Q: What chemical problem does this site on the BTB domain-containing protein from Aspergillus subgen. Circumdati pose?

A: It combines an exposed strand edge, whose backbone needs hydrogen-bond partners, with hydrophobic side chains bordered by charged ones. A binder has to suit all of these at once. The structures and binding outcomes here are computational estimates, and none has been measured.

Q: The target sequence is: MEPTNDTNNDQVFLQISDRQFITSKSTLSQKSTFFEALFSTRWNNQRPDGCYFLDADPNLFEHILLYCRRGIFPLFYDRACGHNYSLYLQLLQEARYFGIDGLREWLEEEKYLQAVKIEYSVKVMKVPEYLMCYTRLANTELEYFPH

The starting minibinder is: GSKLTIENGNVTLEIEEKDGEIDATLIVGNKRKTAHFKEEDFLDGMMDLLPEFKDDPDVQKVQVAVQVVNQAREDKLKPEASTKDGIIIIRLSN

Backbone model:
Amino acid sequence: MEPTNDTNNDQVFLQISDRQFITSKSTLSQKSTFFEALFSTRWNNQRPDGCYFLDADPNLFEHILLYCRRGIFPLFYDRACGHNYSLYLQLLQEARYFGIDGLREWLEEEKYLQAVKIEYSVKVMKVPEYLMCYTRLANTELEYFPH
Amino acid sequence: GSKLTIENGNVTLEIEEKDGEIDATLIVGNKRKTAHFKEEDFLDGMMDLLPEFKDDPDVQKVQVAVQVVNQAREDKLKPEASTKDGIIIIRLSN
Repeated sequence: MEPTNDTNNDQVFLQISDRQFITSKSTLSQKSTFFEALFSTRWNNQRPDGCYFLDADPNLFEHILLYCRRGIFPLFYDRACGHNYSLYLQLLQEARYFGIDGLREWLEEEKYLQAVKIEYSVKVMKVPEYLMCYTRLANTELEYFPH
Repeated sequence: GSKLTIENGNVTLEIEEKDGEIDATLIVGNKRKTAHFKEEDFLDGMMDLLPEFKDDPDVQKVQVAVQVVNQAREDKLKPEASTKDGIIIIRLSN
């Protein structure tokens, strides 16, 4: 006789390309229409051992999972280079694929630009690496674009 | 100890550090929520305070500001906060 409604049935193993994630079905289903459908009675890529395989970027999936678990919005900001727009766009595509409306809307509206402005008040400002690697004329061109 | 206040719209977040402990107070309109945690748990402790109000756009901005503050703490920079035209400005100094 099989036990009914066990919390251990909520655990899920996901193989995201070359990396395994262990989390709960309810955590993912609550925020993701893709995972809601995947964990219902629909056919899927479940392996014989019960693991689900997904061909996705595991580094981006870390951020998907963090959002689903904690409601944490991404901040891809480096002091040398500023915002990483390529990474925001990549995560946006993942949010669209996994049907995560809250994260998708945040990224589509570029709310990370609207939320916080970071200013350094130090004697030696750290110039973003892309500006330092651009040319010596990049510093001169910054003078031609006064704010 | 140190104290940081972040304000945005009807949201106020006060963060006070003393002796490796953090006291955080979140005020959203007329609702108030507090938390106390160790400084090494800063991000997790702060994020436990915020998700209850996750759909409030002003709280979402404060969440991002908290991530900036956490990064500044890891970089040993002193944050100061102000708000202008609905944007939270975090000024970092050594």

How do they meet?

A: The binder's sixth strand pairs with the target's strand edge, from Ala115 to Ser121. Its second helix lies across the target's Phe73, Leu75 and Val116, while Asp44 and Asp48 in its first helix form salt bridges with the target's Arg70. This design is the reference until a candidate improves on it.

Q: What happens with leucine in place of Lys61, in the binder's second helix?

A: The candidate is predicted to bind much more weakly. Lys61 rests against the target's Ala115, and with leucine no reliable complex emerges. Lysine may suit this spot because its flexible chain can pack while its charged tip stays in water.

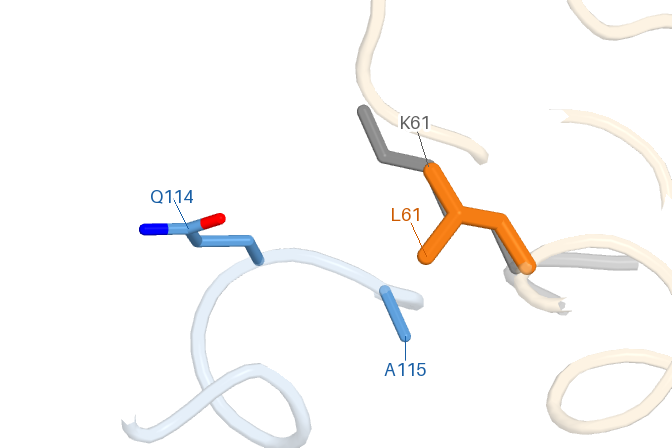
Leucine in place of Lys61 near the target's Gln114 and Ala115, with the old side chain gray, the new one orange and target residues blue. These views use one predicted model apiece and draw its polar contacts as dashes; the text goes by what most predictions agree on, which may be fewer bonds.

Q: And leucine in place of Val64, on the same helix?

A: Predicted binding is weaker. Valine touches the target's Ala115 and Val116; leucine reaches Leu75, Trp106 and Val116. However, the binder's Gln63 loses its hydrogen bonds to the backbone of target Gly71 and Phe73, and its Ile90 leaves Val116. The extra bulk probably nudges the helix out of position.

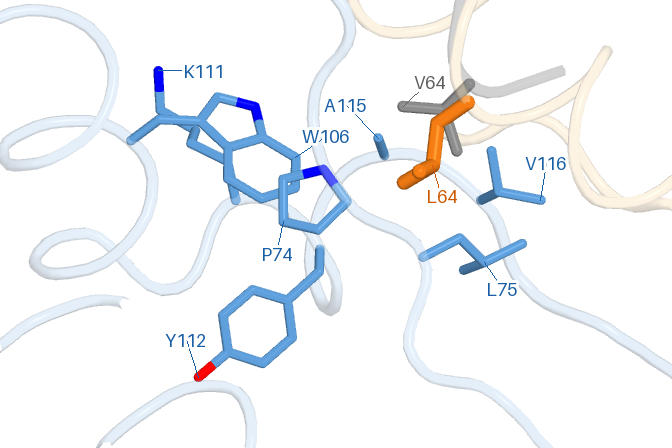
Leucine in place of Val64, with the target's Leu75, Trp106, Ala115 and Val116.

Q: What about arginine in place of Gln60 together with methionine in place of Val64?

A: This pair is predicted to bind far more weakly. Gln60 ordinarily lies against the target's Phe73, and Val64 against Ala115 and Val116, but the candidate has no dependable docked arrangement. Both new side chains are longer, so crowding is plausible, though neither can be blamed alone.

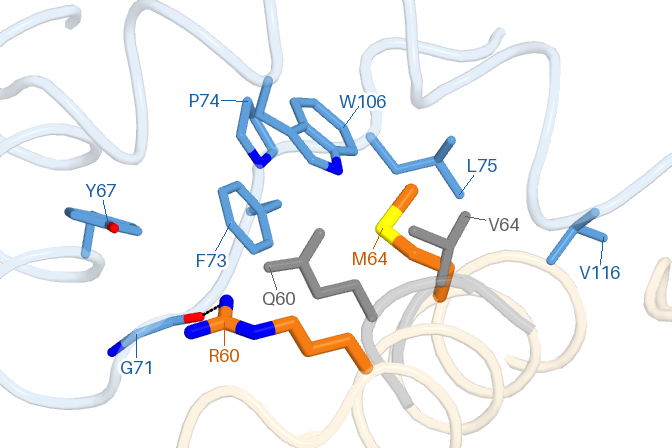
Arginine in place of Gln60 and methionine in place of Val64, near the target's Phe73, Leu75, Trp106 and Val116.

Q: How does glutamate in place of Lys54, in a binder loop, fare?

A: It is predicted to bind more tightly and becomes the reference. Lysine only grazes the target's Lys31, whereas glutamate forms a salt bridge with it. That attraction seems to outweigh losing the hydrogen bond from binder Gln71 to the backbone of target Tyr77.

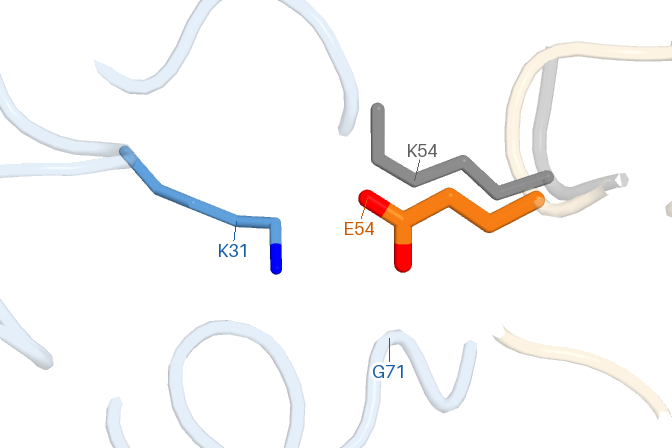
Glutamate in place of Lys54, beside the target's Lys31 and Gly71.

Q: Suppose the pairing strand has tyrosine in place of Ile88.

A: Much weaker binding is predicted. The backbone hydrogen bonds to the target's Ala115 and Lys117 persist, tyrosine adds contact with Val116, and binder Ile89 now touches the target's Lys117. These contacts do not explain the decline.

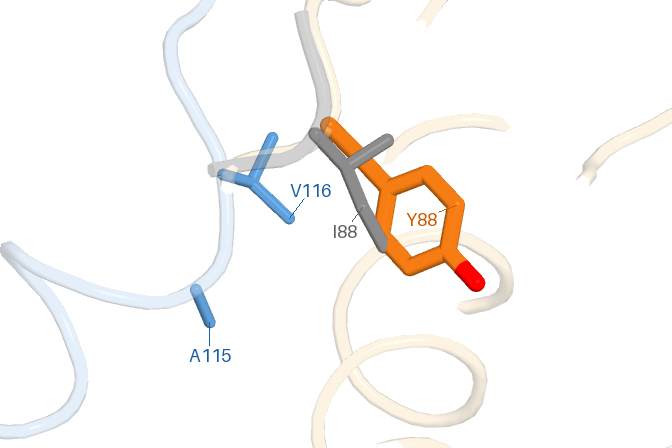
Tyrosine in place of Ile88, with the target's Ala115 and Val116.

Q: What of phenylalanine in place of Leu77, along with threonine in place of Gly86?

A: The candidate is predicted to bind much more weakly. In the reference, these binder loop residues lean on the target's Tyr120 and brush Gln114, respectively; after the edits, the placement is uncertain. The ring may fit poorly, or the loop may need glycine's flexibility, but the effects cannot be separated.

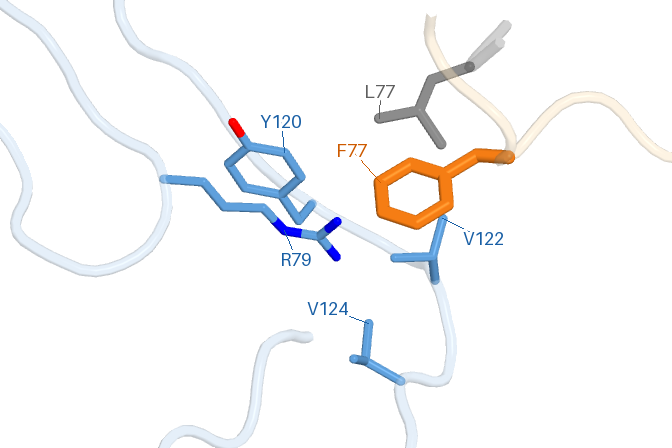
Phenylalanine in place of Leu77, overlaid on the earlier design's pose near the target's Arg79, Tyr120 and Val122.

Q: And valine in place of Ile88?

A: This one is predicted to bind more weakly. The backbone still bonds to the target's Lys117 but no longer to Ala115, and binder Ile87 loses touch with Val116. Since both a larger and a smaller residue fall short, isoleucine's shape may help seat this end of the strand.

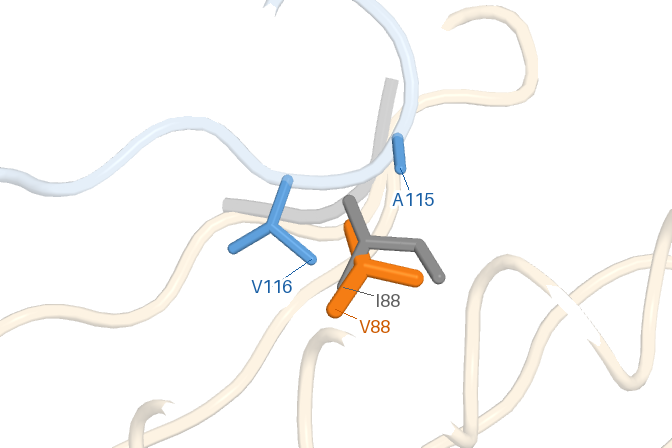
Valine in place of Ile88, with the target's Ala115 and Val116.

Q: What does alanine in place of Gln60 do?

A: Predicted binding is about the same, so the reference keeps glutamine. Alanine still meets the target's Phe73 and also touches Trp106, suggesting that the glutamine amide contributes little here.

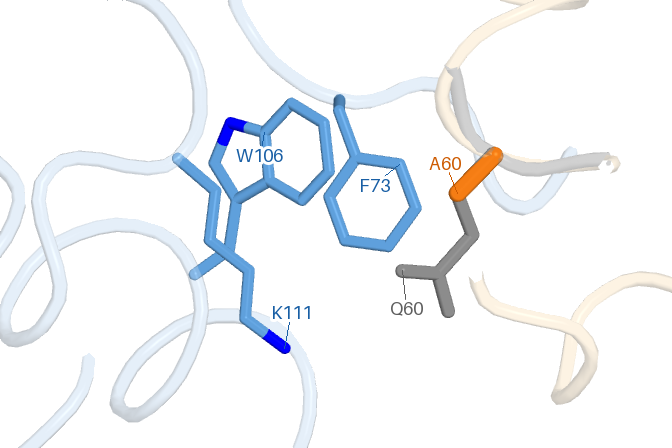
Alanine in place of Gln60, near the target's Phe73, Trp106 and Lys111.

Q: How about proline in place of Glu54 with tryptophan in place of Lys61?

A: Together they are predicted to bind far more weakly. No credible pose is found, where the reference has Glu54 bridging to the target's Lys31 and Lys61 lying on Ala115. Proline removes a charge and restricts the loop, while tryptophan adds bulk where leucine also fares badly. Either could be responsible.

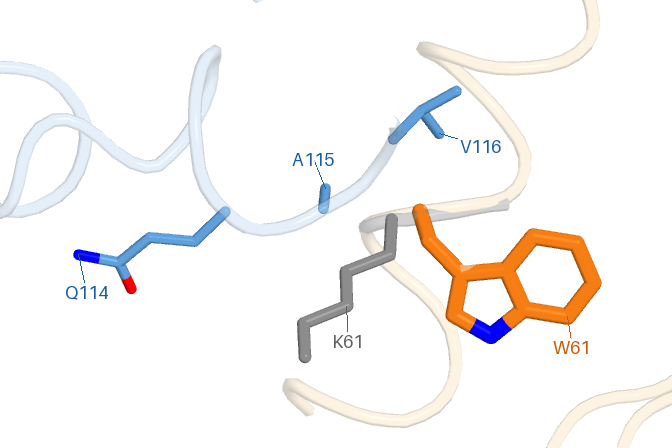
Tryptophan in place of Lys61, near the target's Gln114, Ala115 and Val116.

Q: What comes of alanine in place of Pro51 and tyrosine in place of Glu54?

A: Tighter binding is predicted, and both edits enter the reference. Pro51, in the binder's first helix, has no steady target contact; alanine just reaches the target's Arg70. Tyrosine trades the salt bridge for packing against the target's Lys31, Tyr67 and Gly71. Binder Gln71 regains its bond to target Tyr77, while binder Val64 loses a contact with Leu75. This candidate alone cannot show which edit helps.

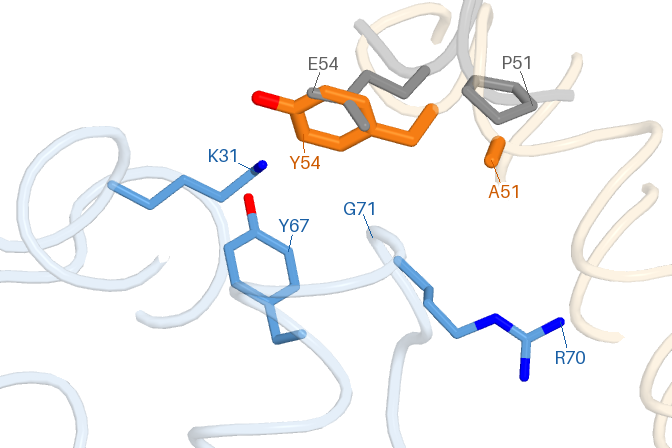
Alanine in place of Pro51 and tyrosine in place of Glu54, with the target's Lys31, Tyr67, Arg70 and Gly71.

Q: And phenylalanine in place of Asp75, in the binder's second helix?

A: It is predicted to bind much more weakly. Both side chains make only glancing contact with the target's Arg79, so the contacts offer little explanation. Perhaps a longer-range attraction to arginine disappears, leaving a hydrophobic ring exposed.

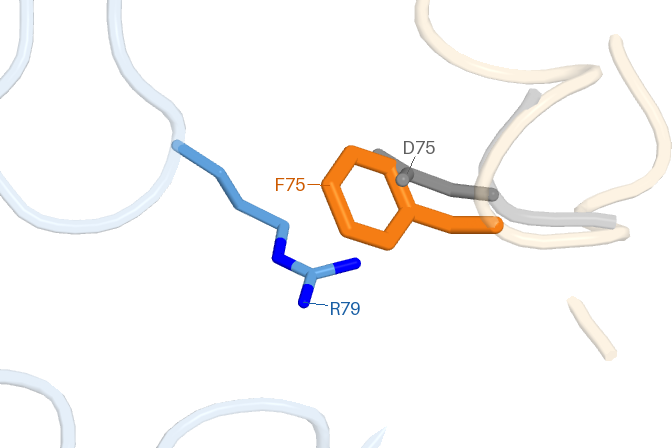
Phenylalanine in place of Asp75, beside the target's Arg79.

Q: What happens with lysine in place of Tyr54?

A: Predicted binding is essentially unchanged, and tyrosine stays. This holds even though packing against the target's Lys31, Tyr67 and Gly71 gives way to a positive charge near Lys31. The candidate differs from the start only by Ala51, which points to that edit as the main source of the earlier gain. Removing proline may let the helix form more regularly.

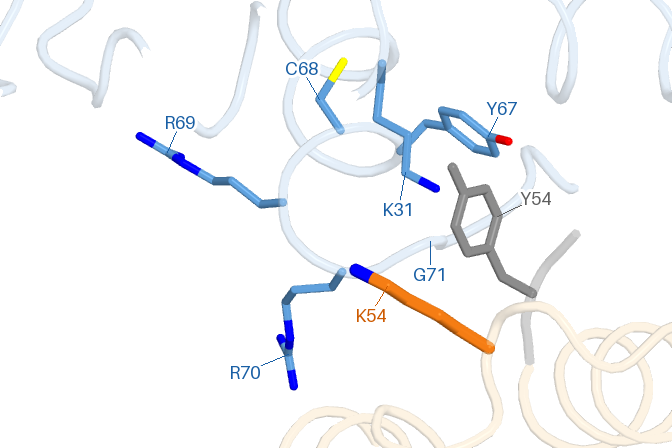
Lysine in place of Tyr54, near the target's Lys31, Tyr67 and Gly71.

Q: What about alanine in place of Val64?

A: The candidate is predicted to bind more tightly and takes over as the reference. Valine presses on the target's Trp106, Ala115 and Val116; alanine only skims these and Leu75. Binder Tyr54 gains contact with target Phe73, although Gln71 loses its bond to target Tyr77 and Ile90 leaves Val116. Given leucine's result, a small residue probably lets the helix settle more comfortably.

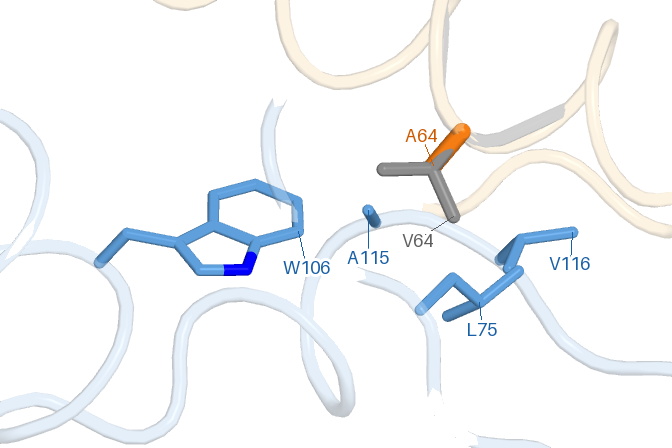
Alanine in place of Val64, with the target's Leu75, Trp106, Ala115 and Val116.

Q: And asparagine in place of Ile90?

A: Far weaker binding is predicted. Ile90 pairs through its backbone with the target's Lys117 and Glu119, and the asparagine version yields no trustworthy complex. Asparagine is polar and less suited to strands, so it may unsettle the structure that presents those backbone groups.

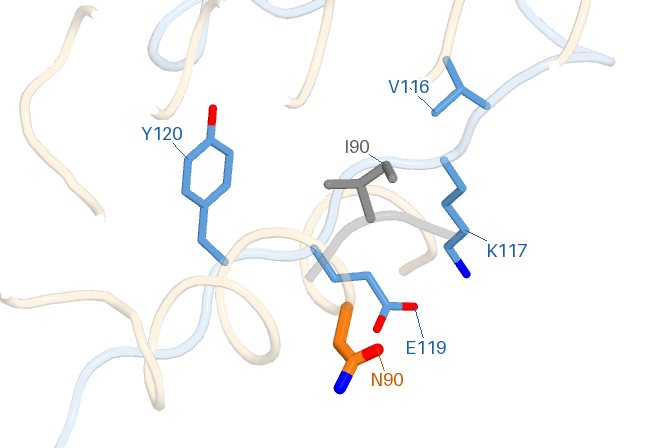
Asparagine in place of Ile90, overlaid on the earlier design's pose near the target's Val116, Lys117, Glu119 and Tyr120.

Q: How does glutamine in place of Arg91 compare?

A: It is predicted to bind about as tightly, so arginine remains. The salt bridge with the target's Glu119 becomes a hydrogen bond, and a neutral polar partner appears sufficient.

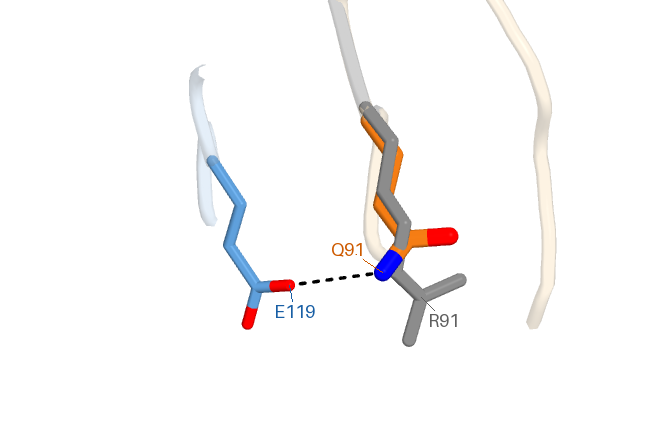
Glutamine in place of Arg91, beside the target's Glu119.

Q: Which design is best overall?

A: The one with alanine in place of Pro51, tyrosine in place of Lys54 and alanine in place of Val64. It is predicted to bind much more tightly than the start, with a confidently modelled interface.

Its sequence is: GSKLTIENGNVTLEIEEKDGEIDATLIVGNKRKTAHFKEEDFLDGMMDLLAEFYDDPDVQKVQAAVQVVNQAREDKLKPEASTKDGIIIIRLSN

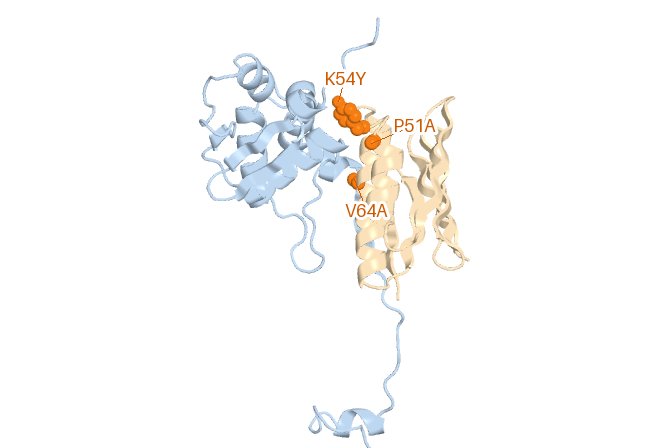
The final complex, with the target pale blue, the binder pale orange and side chains that differ from the start as orange spheres.

Q: What does this target want from a binder?

A: The predictions favor backbone pairing along the target's Ala115 to Ser121, supported by isoleucine at binder positions 88 and 90. On the second helix, they favor a small side chain at 64, lysine at 61 and aspartate at 75; on the first, alanine over proline at 51.

The best model also keeps binder Asp44 and Asp48 against the target's Arg70, Gln63 and Gln67 bonded to the target's loop backbone, and Leu77 and Leu92 on its Tyr120, though no candidate isolates their contributions. There is latitude elsewhere in the binder: tyrosine or lysine at 54 alongside Ala51, glutamine or alanine at 60, and arginine or glutamine at 91.

The predictions argue against extra bulk at 64 or 88, trimming 88 to valine, hydrophobic replacements at 61 or 75, and asparagine at 90.